The starting design was a 93-residue minibinder that lay with its second and third helices against strands and loops of a bacterial transferase hexapeptide repeat protein. All structures and changes in binding described here were computed predictions, and none was measured.

Target sequence: MTIPEKNIYPRTGDKHTVYLKDTITKPNISVGEYTMYHDFVNDPVDFEQNNVLYQYPINQDQLIIGKFCSIACGARFLFNSANHTLSSLSTYPFPLFFEEWGLNRDSVTDSWDNKGDIVVGNDVWIGYEAVVLAGVTIGDGAIIGTRALVTKDVAPYTIVGGVPAQPIRKRFSEQTIDALLAMKWWDWPKELIAKNIDAIQNGSLERLRQITG

Starting design: GKEERDARFERLADEGLEILAELEAREDLPEEVREKVRRFMRMLRTLRAALRVGASDQEVKRILQRFFDAVEGAGDEEFIDLQEIMKKMEKLQ

A model of the two together, with the target as the first chain:
Amino acid sequence: MTIPEKNIYPRTGDKHTVYLKDTITKPNISVGEYTMYHDFVNDPVDFEQNNVLYQYPINQDQLIIGKFCSIACGARFLFNSANHTLSSLSTYPFPLFFEEWGLNRDSVTDSWDNKGDIVVGNDVWIGYEAVVLAGVTIGDGAIIGTRALVTKDVAPYTIVGGVPAQPIRKRFSEQTIDALLAMKWWDWPKELIAKNIDAIQNGSLERLRQITG
Amino acid sequence: GKEERDARFERLADEGLEILAELEAREDLPEEVREKVRRFMRMLRTLRAALRVGASDQEVKRILQRFFDAVEGAGDEEFIDLQEIMKKMEKLQ
């Protein structure tokens, strides 16, 4: 059996857009199928180097991005080593420089607060040059505005924007949101999704429910 | 297979999150234990997210090991039921 070489460029002749999953080499970054990244400034295959920042092995920070996300050029994910310990009387990271200051090497993690991993759900749109901070969970179907600074969790199907990002509105009624979250069309077999693109894009909740029974 | 094992891990993660949600609801917990509850919830949510996106066995193993180390290091009696979930996960590996 021969496994075909996967084409990471979903659009013929466009090397600025990739299926992000297929560019990932680091074990602490996971990306779901069909999530796309577009970059007109840098090579999008270098996403791990250019867009995922302060993700050092010592913290074992995880970046998890679900299926069918649209990630715009320059979006960034800032992990825990970008933080400094807020409860200390000084934010200077003396433990980071343990050799000079005669400190124990094991204390180096005292230099920053660990707020946890970054988790992005499914069908999320992350806008141009948006920044997502450590510990944030972005719910399914959320929209992150251009240059938004996301410092707190974003509820499903919520549009946020600004610095710091604030909720602007829900995309749909709570009834529709609940149904979409239960339906999870992004988990359907590819053939079922392909057959029902019109319903997903232009249809009603009733049409989608009839597909899943 | 991998899909069947991942589904079992996801169910165990959900069970662990239920245990943690019950602990989080208690008003008699010391703040340091409550902080551990929140940390463990984040770790299990990360595990669940990784499983749902089809992360490799190696990636899942690393996430699991981080969770195991954190729970074993806690030592608090409030986490006895969570430790049973952890043991089930270890056997499934």

On binder helix 2, Thr46 rested against target Gln62, Ile64 and Asp117 and hydrogen-bonded to that aspartate. Ala49 met target Ile64, Val53 covered target Gly32 and Gly66, and Arg52 lay near the like charge of target Lys184. On helix 3, Arg62 hydrogen-bonded to the target's Pro27 backbone and Gln62, and Ile63 leaned on that same glutamine. Binder Arg66 bonded to the target's Gln60 backbone and formed a salt bridge with its Asp117.

The first candidate, A49F, enlarged the alanine facing target Ile64. It was predicted to diminish binding sharply, and the start remained the working design. No reliable placement emerged for the binder, probably because a phenyl ring could not fit between helix and strand.

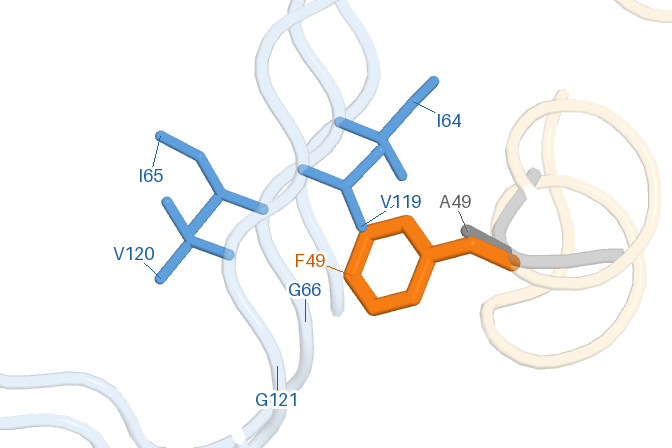
A49F laid onto the earlier pose near target Ile64, Gly66 and Val119, with the old side chain gray, the new one orange and target residues blue. Dashes in these pictures mark polar contacts in a single prediction; the text counts only contacts that most of the models share.

Q58E altered a helix 3 glutamine that had no lasting contact with the target. This candidate was superior by the score and became the working design. Glu58 made no lasting contact either, so the contacts did not explain the gain.

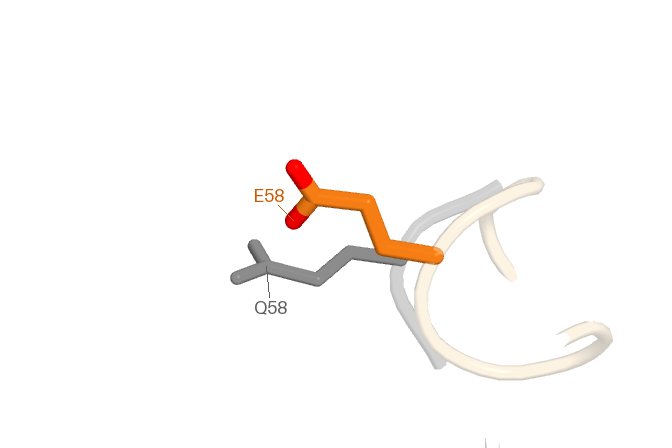
Q58E, with no target residue close enough to be drawn.

T46I replaced the threonine nestled among target Gln62, Ile64 and Asp117. The substitution was expected to reduce affinity greatly and was dropped. The binding arrangement became uncertain. Isoleucine is bulkier and lacks the hydroxyl that can bond to Asp117, and either difference could have mattered.

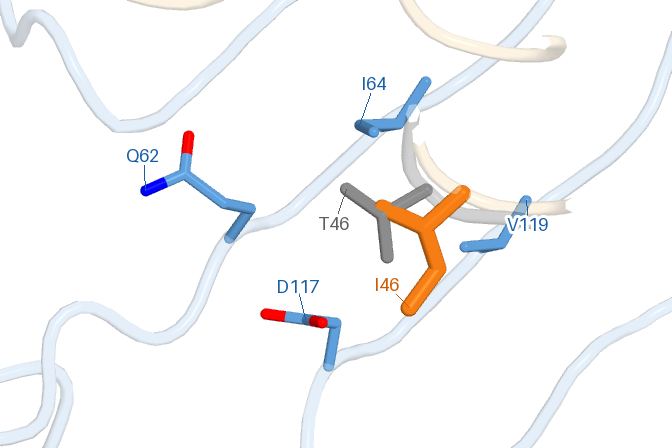
T46I with target Gln62, Ile64, Asp117 and Val119.

R66N shortened the arginine that reached both the Gln60 backbone and Asp117 of the target. It was inferior by the score and was not kept. Asn66 still hydrogen-bonded to Gln60, and binder Ala49 gained contact with target Val119, but these apparently did not repay the lost salt bridge.

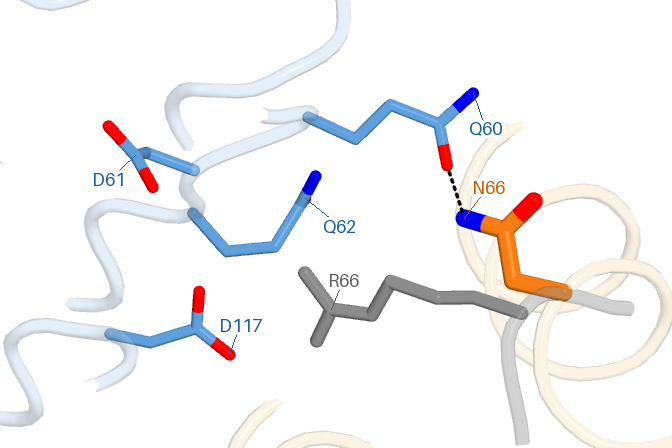
R66N with target Gln60, Asp61, Gln62 and Asp117.

R42D reversed the charge of a helix 2 arginine lying against target Gly135. Predicted to diminish binding, it was set aside. Asp42 touched target Gly116 and bonded to the backbone of target Asp117, but it also sat near that residue's negative charge, a likely source of repulsion.

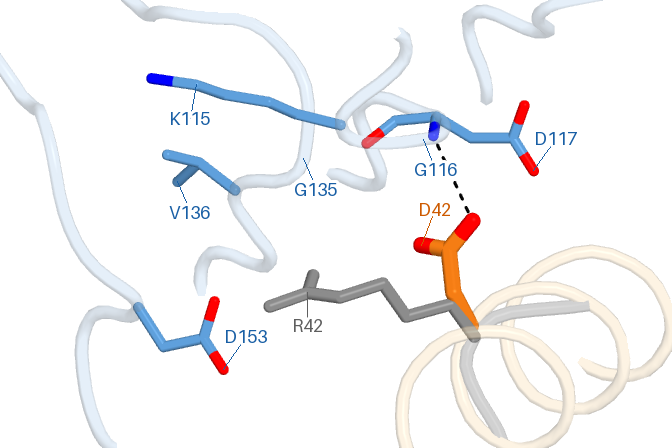
R42D with target Gly116, Asp117 and Gly135.

R42M put an uncharged side chain in place of the same arginine by target Gly135. By the score it was far inferior, so Arg42 stayed. Methionine only grazed target Asn114, Lys115 and Gly116, suggesting that these loops preferred a long side chain with a polar, positive tip.

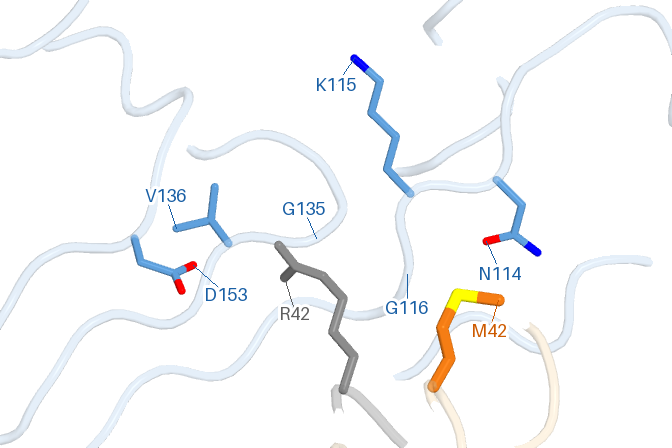
R42M with target Asn114, Lys115, Gly116 and Gly135.

R45E/T46I/R62K changed Arg45, which brushed target Asp153, Thr46, the partner of target Asp117, and Arg62, which in the working design rested on target Pro27. The combination was expected to reduce affinity severely and was discarded. It yielded no dependable pose. T46I had done similar harm alone and may have sufficed, leaving the other two substitutions unjudged.

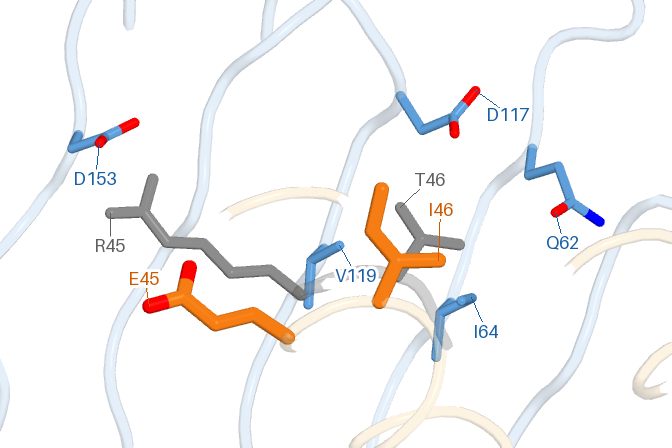
T46I and R45E with target Gln62, Ile64, Asp117 and Asp153.

R42K/R62M/R66D replaced the arginines that met target Gly135, Pro27 and the Gln60 and Asp117 pair, respectively. It was predicted to diminish binding greatly, and the working design stood. The binder could not be placed with confidence. An aspartate facing target Asp117 was a plausible cause, although no substitution was isolated.

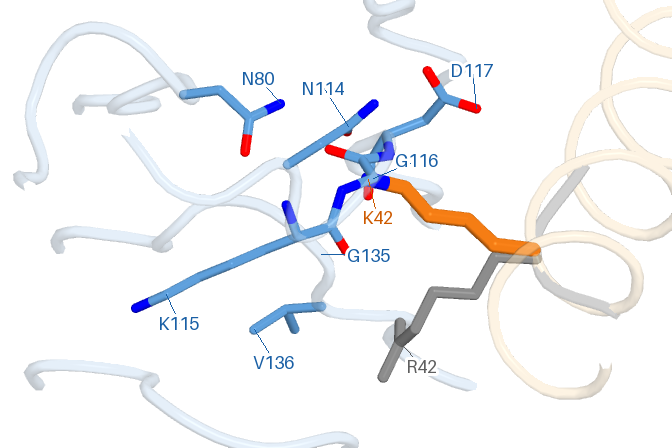
R42K laid onto the earlier pose near target Lys115, Gly116 and Gly135.

R66V exchanged the arginine spanning target Gln60 and Asp117 for a short, branched residue. This candidate was far inferior by the score and was rejected. Its position on the target was unresolved. Valine's side chain can supply neither the salt bridge nor the hydrogen bond that asparagine retained, which may explain the heavier penalty.

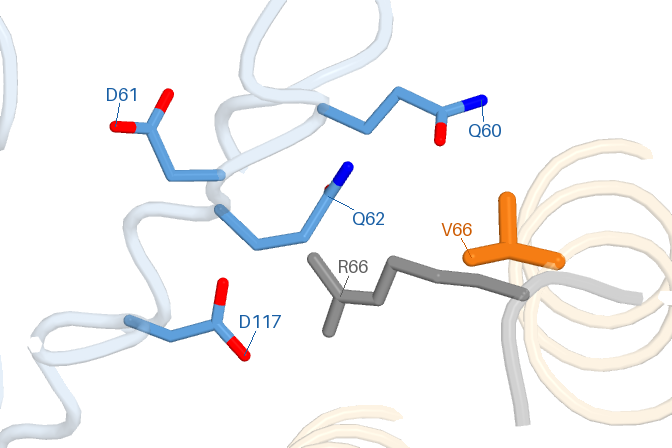
R66V with target Gln60, Asp61, Gln62 and Asp117.

A50W placed a large ring where a helix 2 alanine lightly touched target Ile64. Expected to reduce affinity steeply, it was not carried forward. No trustworthy complex formed in the prediction, suggesting that the light contact had not meant room for an indole.

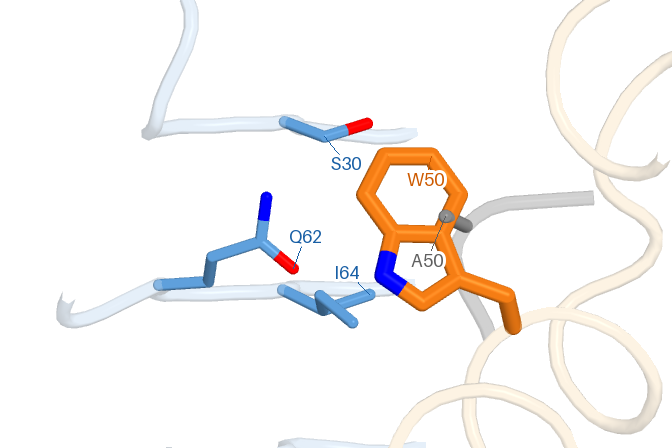
A50W with target Ser30, Gln62 and Ile64.

E59N made a helix 3 glutamate, hydrogen-bonded to target Ser30, shorter and neutral. It was predicted to boost binding strongly and joined Q58E in the working design. Asn59 kept the Ser30 bond, added bonds to target Gln62 and the Pro27 backbone, and lay against that proline. Binder Val53 also gained contact with Ser30 and a backbone hydrogen bond to target Lys21. Removing the longer, charged side chain probably let both helices settle closer.

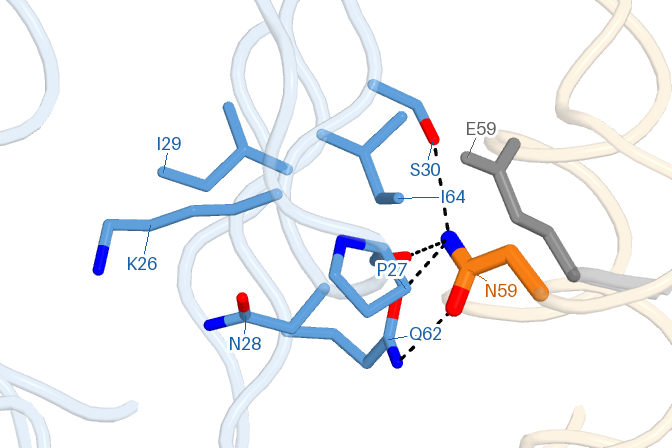
E59N with target Pro27, Ser30 and Gln62.

R62F offered target Pro27 an aromatic ring instead of the arginine resting there. The result was far inferior by the score, and Arg62 was retained. Phe62 lay against target Gln60 and Gln62 instead, while binder Val53 lost its new links to target Lys21 and Ser30. The ring may have shifted the binder's seating.

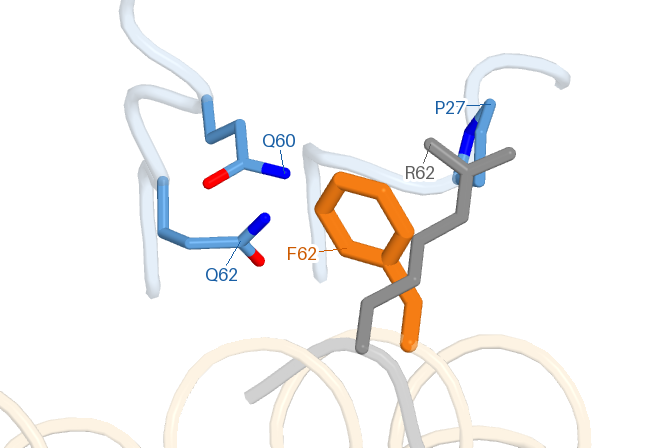
R62F with target Pro27, Gln60 and Gln62.

R42K/N59G/R62Q changed Arg42, by then bonded to the target's Lys115 backbone, Asn59, bonded to target Pro27, Ser30 and Gln62, and Arg62, still on Pro27. Together they were expected to enhance affinity, and all three entered the working design. Lys42 bonded to the backbones of target Lys115 and Gly135. Binder Gln62 contacted target Pro27 and Gln60 and hydrogen-bonded to target Gln62, while Gly59 only skimmed the surface. The new bonds may have outweighed those lost with asparagine, but credit could not be divided.

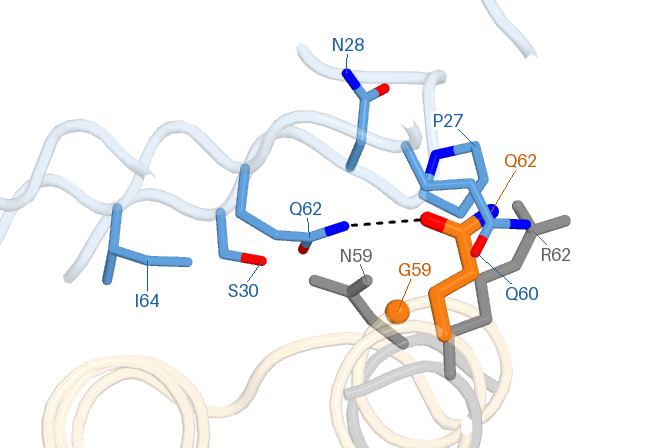
N59G and R62Q with target Pro27, Ser30, Gln60 and Gln62.

V53H replaced the valine that covered target Ser30, Val31, Gly32 and Gly66 and bonded through its backbone to target Lys21. It was predicted to diminish binding markedly and was dropped. His53 kept only the two glycine contacts, although binder Lys42 gained a salt bridge to target Asp153 and binder Arg66 pressed against target Gln60. The larger, polar ring seemed a poor match for this glycine-lined patch.

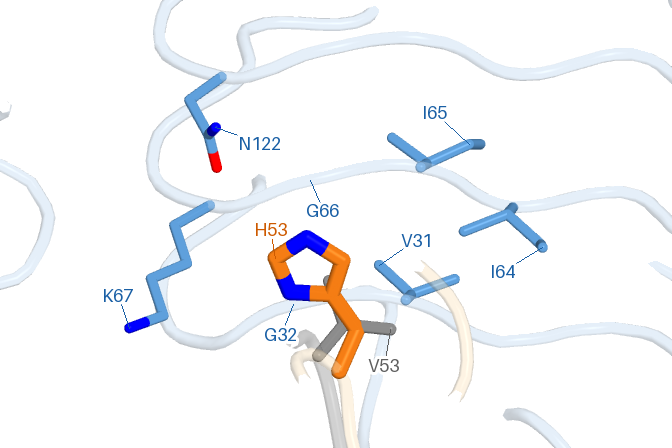
V53H with target Val31, Gly32 and Gly66.

I63H introduced a polar ring where isoleucine leaned on target Gln62. The candidate was inferior by the score, so Ile63 remained. His63 kept that contact and added a hydrogen bond, and binder Arg66 came against target Gln60, but binder Thr46 lost touch with target Gln62. The extra bond apparently did not compensate for disturbed packing nearby.

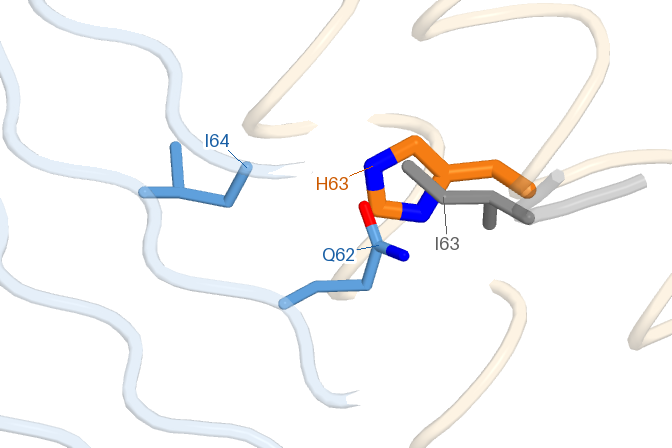
I63H with target Gln62 and Ile64.

A49I/V53I/I63L varied three nonpolar residues, which met target Ile64, the patch around target Gly32, and target Gln62, respectively. The set was expected to reduce affinity greatly and was not adopted. Each new residue kept its predecessor's partners, yet binder Thr46 lost its contacts with target Gln62 and Asp117, including the hydrogen bond. Added bulk may have propped helix 2 away, though no single substitution could be blamed.

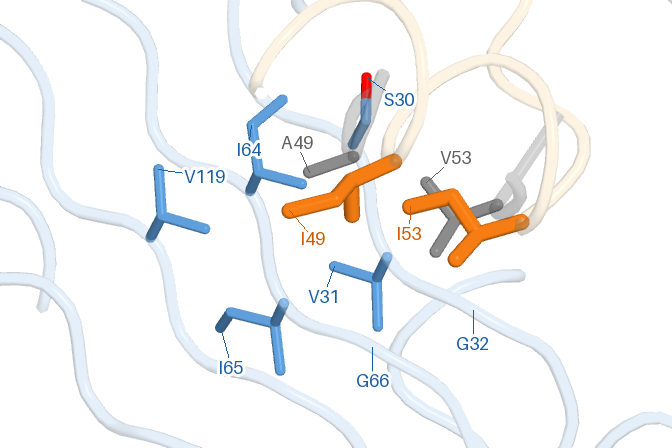
V53I and A49I with target Ser30, Gly32, Ile64 and Gly66.

Q62Y replaced the binder glutamine that touched target Pro27 and Gln60 and bonded to target Gln62. It was predicted to diminish binding, and the glutamine was kept. Tyr62 held only the Pro27 contact. As with phenylalanine, a rigid ring seemed less suited here than a flexible polar chain.

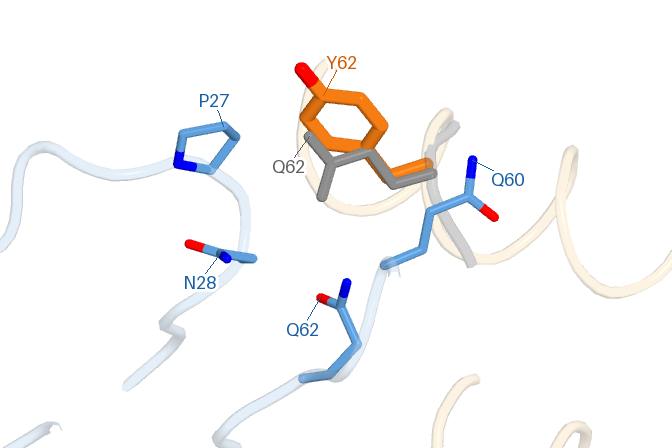
Q62Y with target Pro27, Asn28, Gln60 and Gln62.

The best design overall carried R42K/Q58E/E59G/R62Q relative to the start. It was far superior to the start by the score, and its interface was predicted with confidence.

Final design: GKEERDARFERLADEGLEILAELEAREDLPEEVREKVRRFMKMLRTLRAALRVGASDEGVKQILQRFFDAVEGAGDEEFIDLQEIMKKMEKLQ

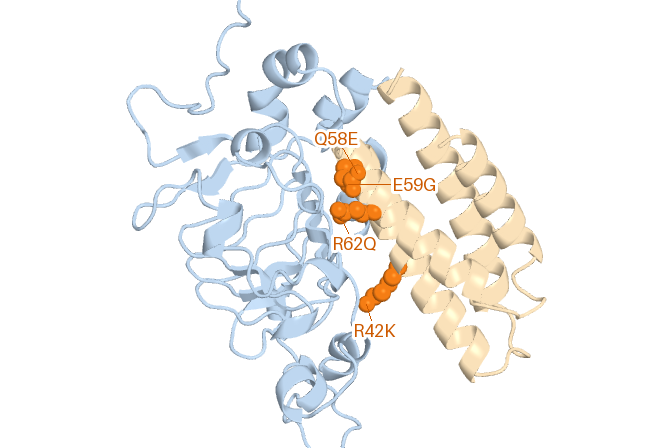
The whole final complex, with the target pale blue, the binder pale orange and side chains that differ from the start as orange spheres.

For this target, the predictions favored compact side chains along binder helix 2: Thr46 to hydrogen-bond with target Asp117, alanines at 49 and 50 against target Ile64, and Val53 over the target's Ser30, Val31, Gly32 and Gly66. Around them they favored long positive residues, with Lys42 reaching target loop backbones and Arg66 pairing with Asp117. Elsewhere on helix 3, they preferred a small neutral residue at 59, a flexible polar one such as glutamine at 62, and isoleucine at 63 against target Gln62. Glu58 touched target Pro27 in the final complex, though its benefit had appeared before that contact did.

The predictions disfavored large rings at binder positions 49, 50, 53 and 62, isoleucine at 46, histidine at 63, acidic residues at 42 and 59, and loss of the positive charge at 42 or 66. A new local contact tended not to pay when it came with lost contacts at binder Thr46 or Val53.